A tryptophan near the end of the chain marks one edge of the site on this target, an SGNH/GDSL hydrolase family protein from Klebsiella. A 66-residue minibinder lays a strand alongside a target strand and rests a helix on either side. All structures and binding outcomes here are computed, not measured.

Target: MSASDKLVVVIQLGYNDLYYSYTPQQTVDAQEFMIAKFREKIANSRFVISHQAFGWSGVSAPQNWPDFAKWITQKLRKFDNRISEKILVAPAWAQLSYKYGMNETITATSDTGVQTVSLPDDVHPGELGGAQWGDALVAPVLAAWNL

Starting binder: MKIKVLLLVKDSLNNVEKEVIYPIEKNVKDIDADIVVLLIDDFSEESQKIFQKRLEKRLKERIKES

Predicted complex (target, then binder):
Amino acid sequence: MSASDKLVVVIQLGYNDLYYSYTPQQTVDAQEFMIAKFREKIANSRFVISHQAFGWSGVSAPQNWPDFAKWITQKLRKFDNRISEKILVAPAWAQLSYKYGMNETITATSDTGVQTVSLPDDVHPGELGGAQWGDALVAPVLAAWNL
Amino acid sequence: MKIKVLLLVKDSLNNVEKEVIYPIEKNVKDIDADIVVLLIDDFSEESQKIFQKRLEKRLKERIKES
């Protein structure tokens, strides 16, 4: 028929939610709303709930890791044990290496000035981090696809 | 299996209607993909492309192995 007969949706959101001081429950409510809206269009949708990696700066800096881990856990527990609803939780962030995924620096000259552009930073995945995240989602996506 | 669409959002609450729901409601048939990923909008374009290509490649490999 069409690609709309079965869909896997990966919700890889949450870092900015914490940055803006949303509670885990506010984030859960928003992601539940997204789930409902996808299902209104494609009833046979499956969901993988993930999160961004811990960083070395910002709200996920090491001094904040206990609170960040607590926040993530409180959010993810609301999606746990819901395979019968075709919802999976995947700790995809755990497969990003810090040195090469989050903190690999690529110095480049930007077109807006003379300074070097540093990619990745201590918060956002770089090129290798993107590849690591892609690898990390393979098993969860296949599991969701096969539900 | 094909990843075609990355939906870029600022956070789970901000602009959800405009950035997630409106594209779904208006253009779901235009999303010719088996997998959709919601990702924050300040993720670099280079990393997004590599992420999408890598996930698609690995999924295709795993499907062929089965």

Each variant mutates the parent sequence, the best binder so far. Mutated positions always belong to the binder.

Against the parent sequence, D11N/R58Y is predicted to give a poorer binder. Loop residue 11 keeps target Y20 but loses N16. In the second helix, tyrosine still meets target V138 but cannot replace arginine's salt bridge to D135, a plausible cost.

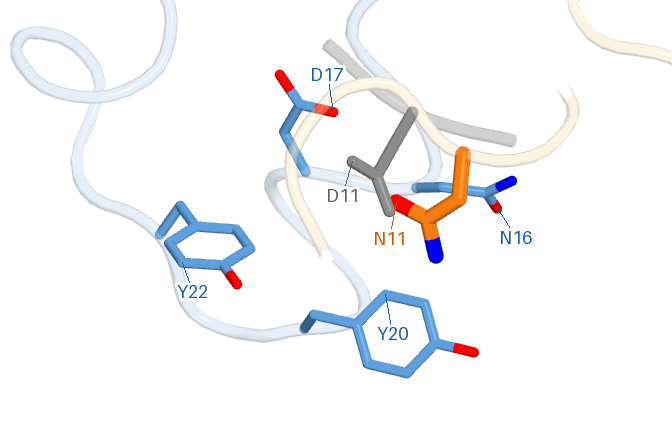
D11N near target N16, D17, Y20 and Y22, with the old side chain gray, the new one orange and target residues blue. The close-ups each come from a single predicted structure, whose polar contacts are dashed; the text goes by what most predictions agree on, which may be fewer bonds.

I50L/L59Y is likely detrimental to binding. Both lie in the second helix. Position 50 keeps target A131 but loses E127, while tyrosine at 59 keeps L142 and loses V138 and V141. That greasy patch may suit leucine better than a large polar ring.

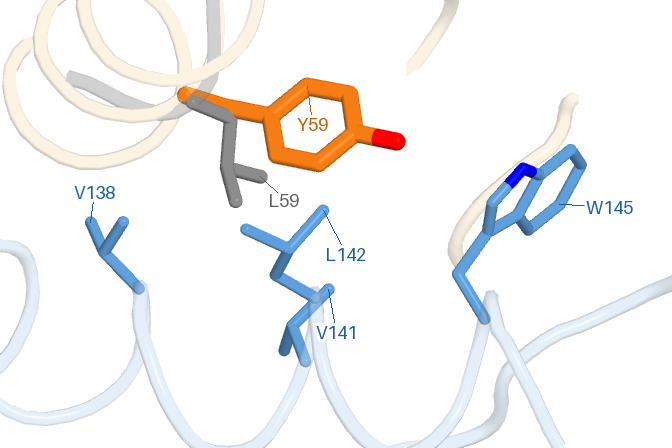
L59Y near target V138, V141, L142 and W145.

For V28A/V36F, the computed call is much worse. The binder adopts another pose, with first-helix position 28 moving from target K41 and I42 to L142. Strand position 36 loses its backbone hydrogen bonds to target V8 and V10, so the pairing seems disrupted.

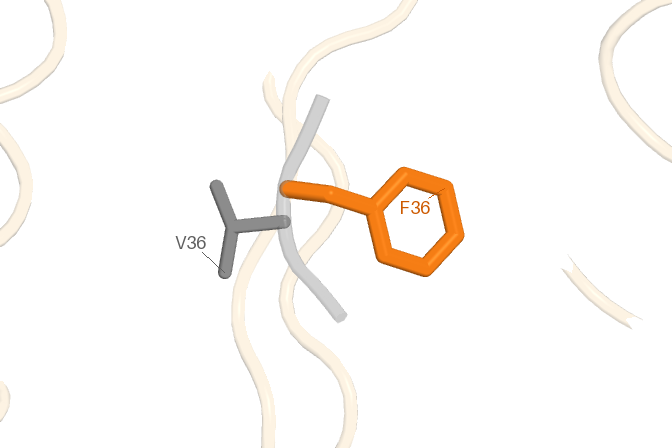
V36F, with the old binder laid onto the new pose and no target residue close enough to draw.

In the modelled complex, K10I/A33L binds about as favorably as the parent sequence. Isoleucine in the first strand finds target L13 and M34, where lysine had no stable partner, and loop position 33 stops grazing target L7. The added hydrophobic contact brings no net gain.

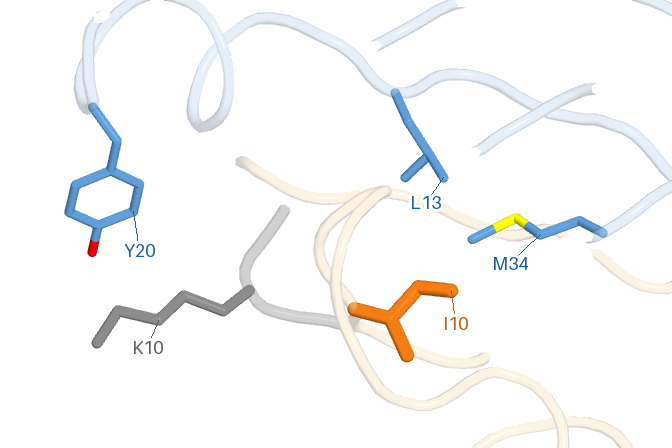
K10I near target L13, Y20 and M34.

V16N/F43A seems inconsequential for predicted binding. First-helix position 16 lets go of target F33 and M34, and loop position 43 gives up P125 and W133, only brushing H124. The pose shifts, and a new salt bridge from binder E17 to target K37 may partly compensate.

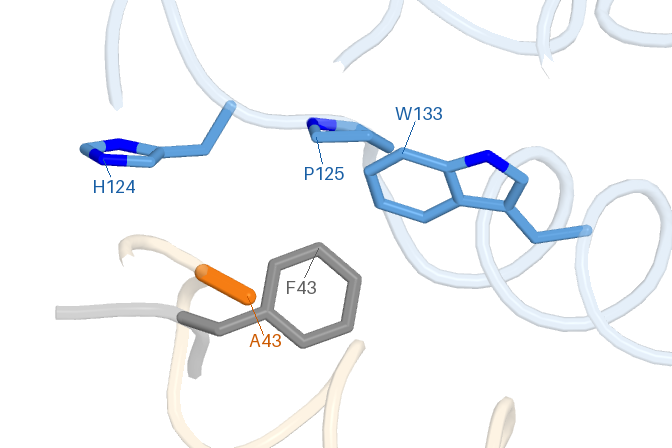
F43A near target H124, P125 and W133.

D11V/D34W is predicted to leave a poorer binder than the parent sequence. Valine loses target N16 and Y20. Tryptophan at strand position 34 keeps target W145 and adds L142, but the backbone bond to V8 disappears as the pose shifts. Extra packing apparently fails to offset these losses.

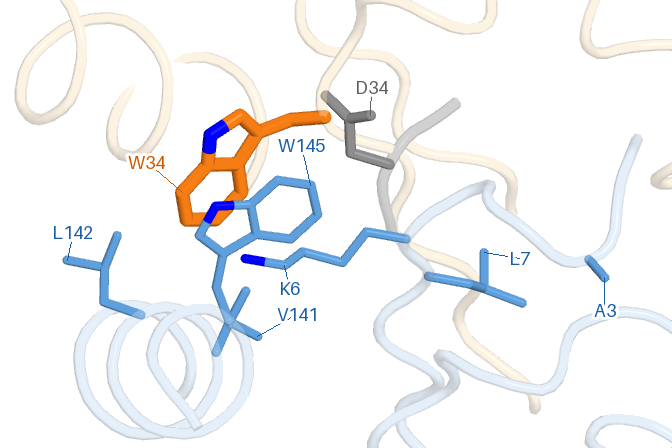
D34W near target A3, K6, L7, V141, L142 and W145.

D11N/A33L is likely harmful to binding. Asparagine loses target Y20 and scarcely reaches N16, while leucine again finds no lasting partner. A33L was tolerated alongside K10I, and every replacement of D11 has accompanied a decline, which suggests that the aspartate matters.

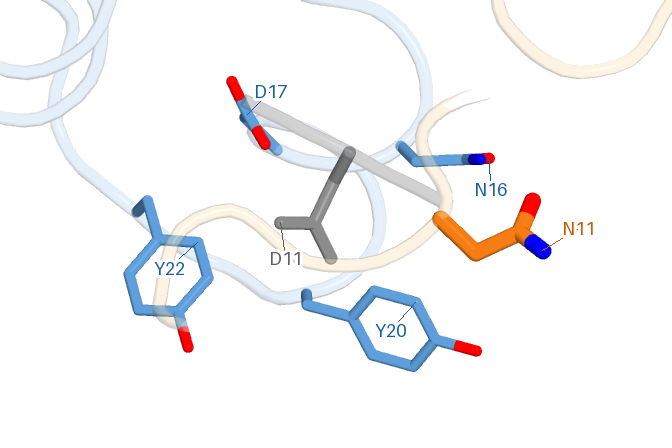
D11N near target N16, D17, Y20 and Y22.

For I24Q/V36Y, the prediction is worse. Polar glutamine in the first helix abandons target F38. Tyrosine meets target M1 and L7 and keeps the backbone bond to V8, but loses V10 in a shifted pose. Either change could be responsible.

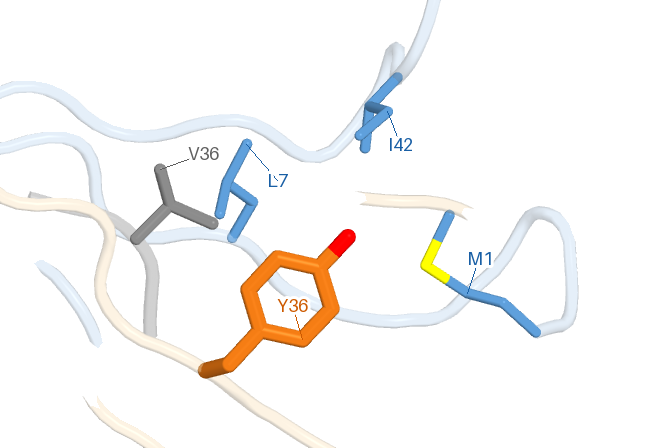
V36Y near target M1, L7 and I42, with the old binder laid onto the new pose.

In the model, V36K/E46W binds far less favorably than the parent sequence. Second-helix position 46 escapes the like charge of target E127 and reaches Q115 and V117, but position 36 loses its strand pairing. The pose has moved with every replacement of V36, suggesting that compact, strand-favoring valine helps seat the binder.

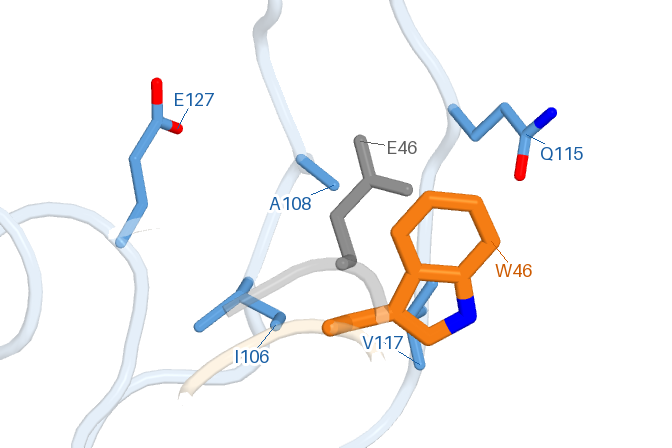
E46W near target I106, A108, Q115, V117 and E127.

K10G/I50G appears to make no difference to predicted binding. Glycine at 10 grazes target L13, and glycine at 50 retains only faint contact with E127, G130 and A131. Neither original side chain looks essential here.

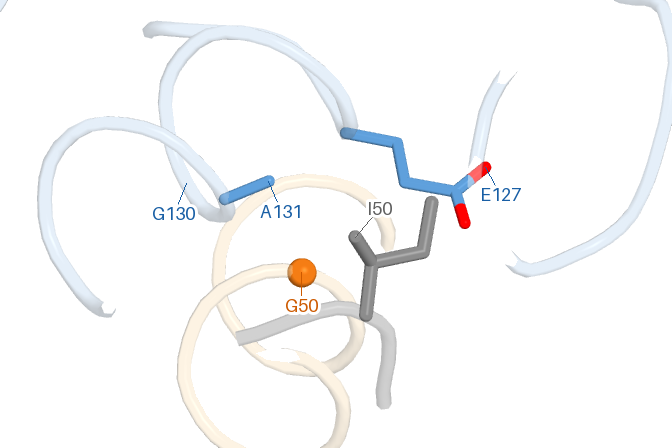
I50G near target E127, G130 and A131.

Against the parent sequence, V20I/D42S is predicted to give a better binder. The larger isoleucine in the first helix keeps target M34 and adds F38, while serine in the loop eases away from H124. Fuller hydrophobic packing is a plausible cause, though neither mutation is tested alone. Both are carried forward.

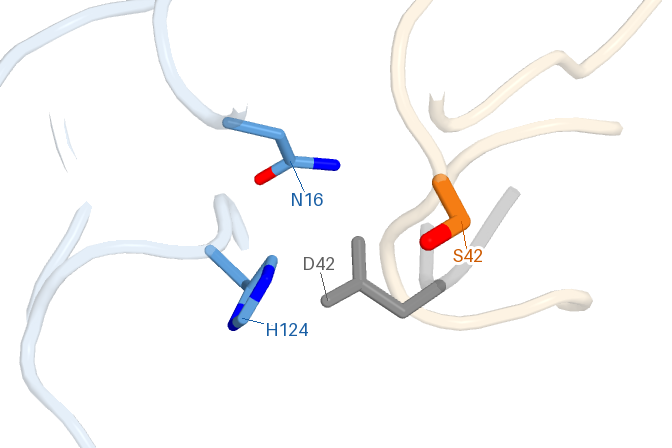
D42S near target N16 and H124.

I21E/I63L is likely very detrimental to binding. First-helix position 21 trades packing against target K37 and F38 for a salt bridge to K37, while binder E17 loses its own bridge there. Leucine at the end of the second helix gains contact with target L142 and W145. The ion pair seems a poor substitute for hydrophobic packing.

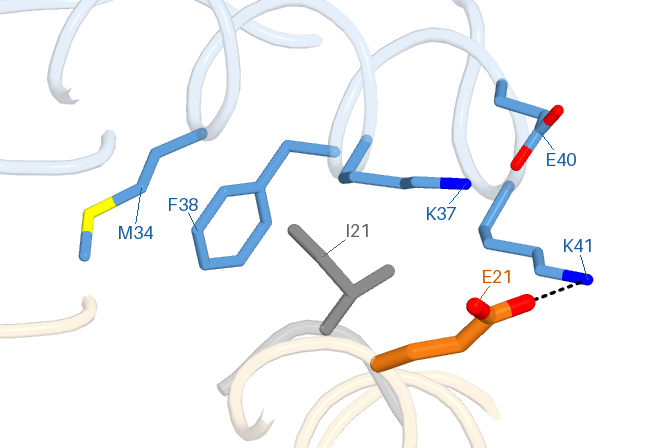
I21E near target M34, K37, F38, E40 and K41.

For N14M/L55F, the computed call is better. Methionine gives an idle loop position a contact with target Y22. In the second helix, phenylalanine retains target G134, L137 and V138 and extends to V141; the missing side chain at G134 may leave room for the ring. The credit cannot be divided, and both join the parent sequence.

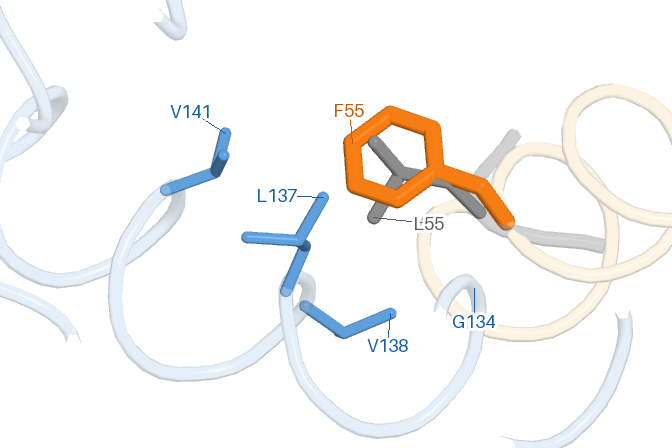
L55F near target G134, L137, V138 and V141.

In the model, N27S/S47F binds far less favorably than the parent sequence, and no reliable pose emerges. First-helix N27 had no stable partner, whereas second-helix S47 hydrogen-bonded to the backbone of target P125 and G126. Phenylalanine lacks the necessary hydroxyl, making it the likelier cause.

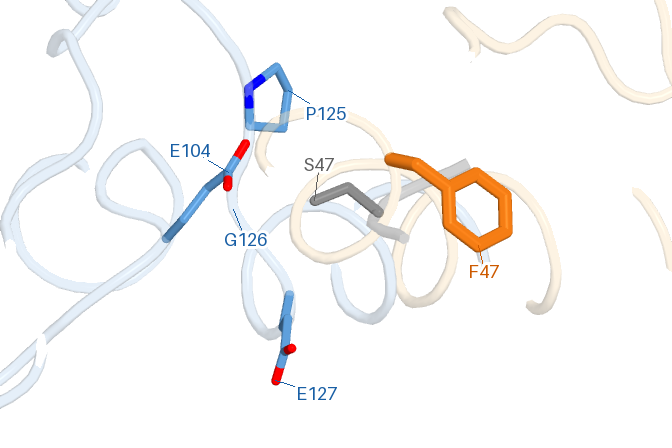
S47F near target E104, P125, G126 and E127, with the variant laid onto the earlier design's pose.

L13I/E17K seems unfavorable to predicted binding. Isoleucine keeps the loop's contacts, including the backbone bond to target D17, and adds M34. Lysine in the first helix keeps target F33 and gains A30, but the charge reversal forfeits the salt bridge to K37.

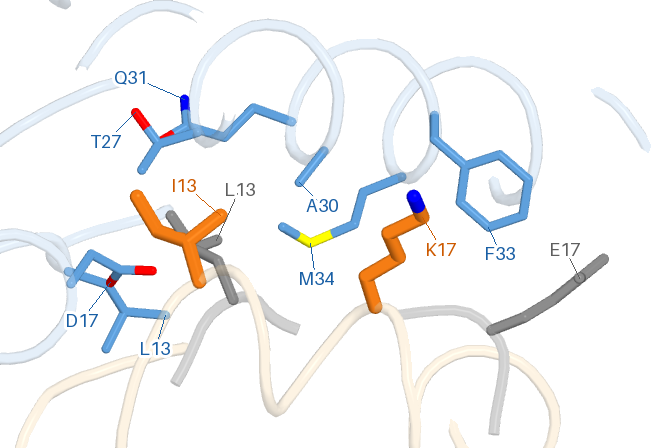
L13I/E17K near target L13, D17, T27, A30, Q31, F33 and M34.

K10G/S47F is predicted to leave a poorer binder than the parent sequence. Glycine loosens contact with target L13. Phenylalanine lies against target P125, G129, G130 and W133 in a shifted pose, without serine's hydrogen bonds. Since K10G was tolerated in an earlier parent, suspicion again falls on S47F.

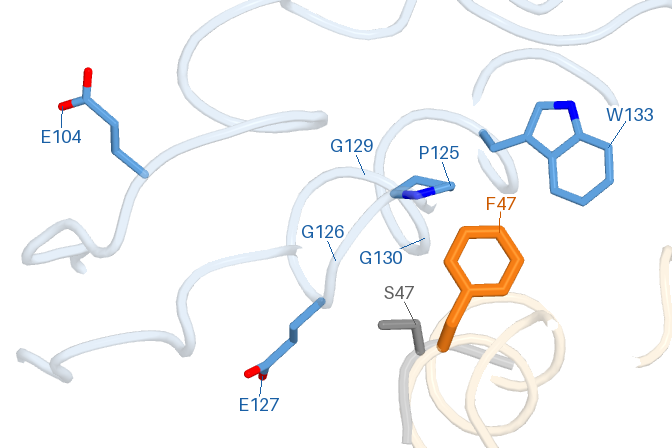
S47F near target E104, P125, G126, E127, G129, G130 and W133.

L6I/L13I is likely neutral for binding. First-strand position 6 stays out of the interface. Isoleucine at 13 loses target G14, gains A30 and M34, and preserves the backbone bond to D17, so either aliphatic shape seems acceptable here.

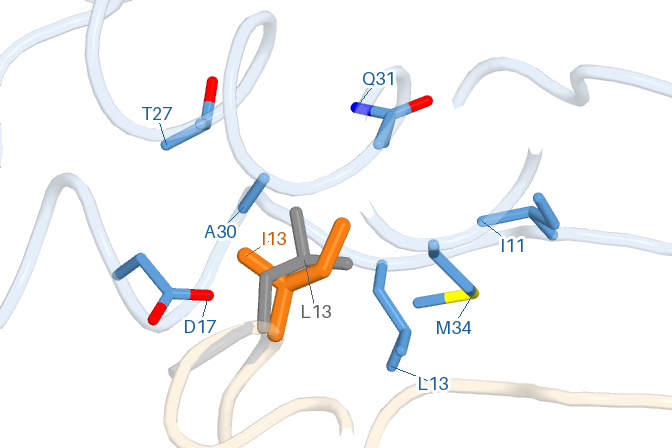
L13I near target I11, L13, D17, T27, A30, Q31 and M34.

For E17K/E61K, the prediction is little difference. Position 17 loses its bridge to target K37 and only skims F33, while second-helix position 61 has no stable partner either way. The bridge thus looks dispensable, and the contacts do not explain why L13I and E17K fare worse together.

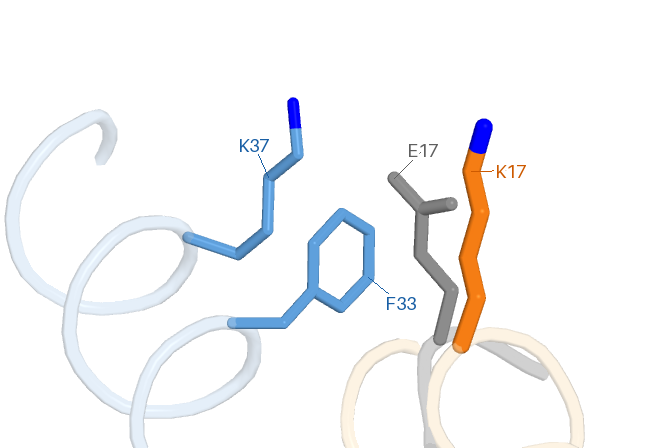
E17K near target F33 and K37.

In the modelled complex, I21K/R62Q binds far less favorably than the parent sequence. Lysine loses isoleucine's hold on target M34, K37, F38 and K41, and second-helix glutamine keeps L142 but loses V138. Both charges tried at 21 accompany large declines, pointing to a need for a hydrophobic side chain.

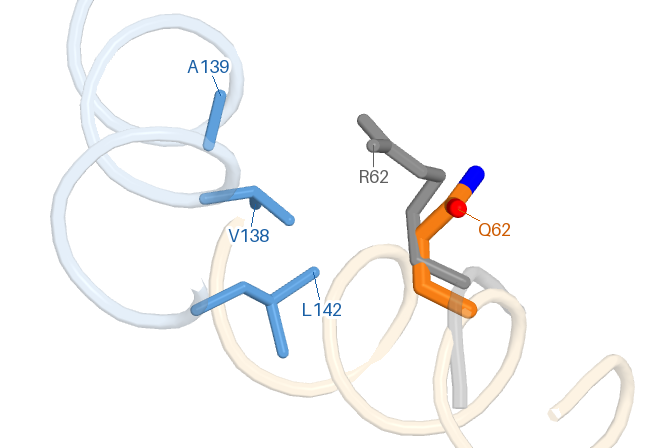
R62Q near target V138, A139 and L142.

The best design carries N14M/V20I/D42S/L55F and is predicted to bind far better than the start, with a confidently modelled interface.

Final binder: MKIKVLLLVKDSLMNVEKEIIYPIEKNVKDIDADIVVLLIDSFSEESQKIFQKRFEKRLKERIKES

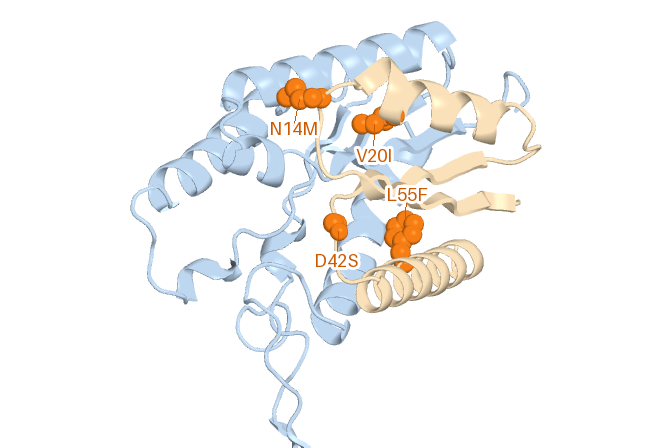
The final complex, with the target pale blue, the binder pale orange and side chains that differ from the start as orange spheres.

The predictions favor a paired strand flanked by hydrophobic helix faces. In the final model the pairing has shifted, so binder I35, V37, L39 and D41 bond to the target backbone from K6 to Q12, and V36 rests on target V141. The first helix does best with isoleucines at 20, 21 and 24 around target F38. The second offers phenylalanines at 51 and 55 and leucine at 59 to the target surface from G130 to L142.

The favored polar residues are binder D11 beside target N16, a small hydrogen-bonding serine at 47 against target P125 and G126, and probably R58 opposite target D135. Although all come from paired mutations, the predictions argue against charge at 21, aromatic or charged residues at 36, and a bulky ring at 47.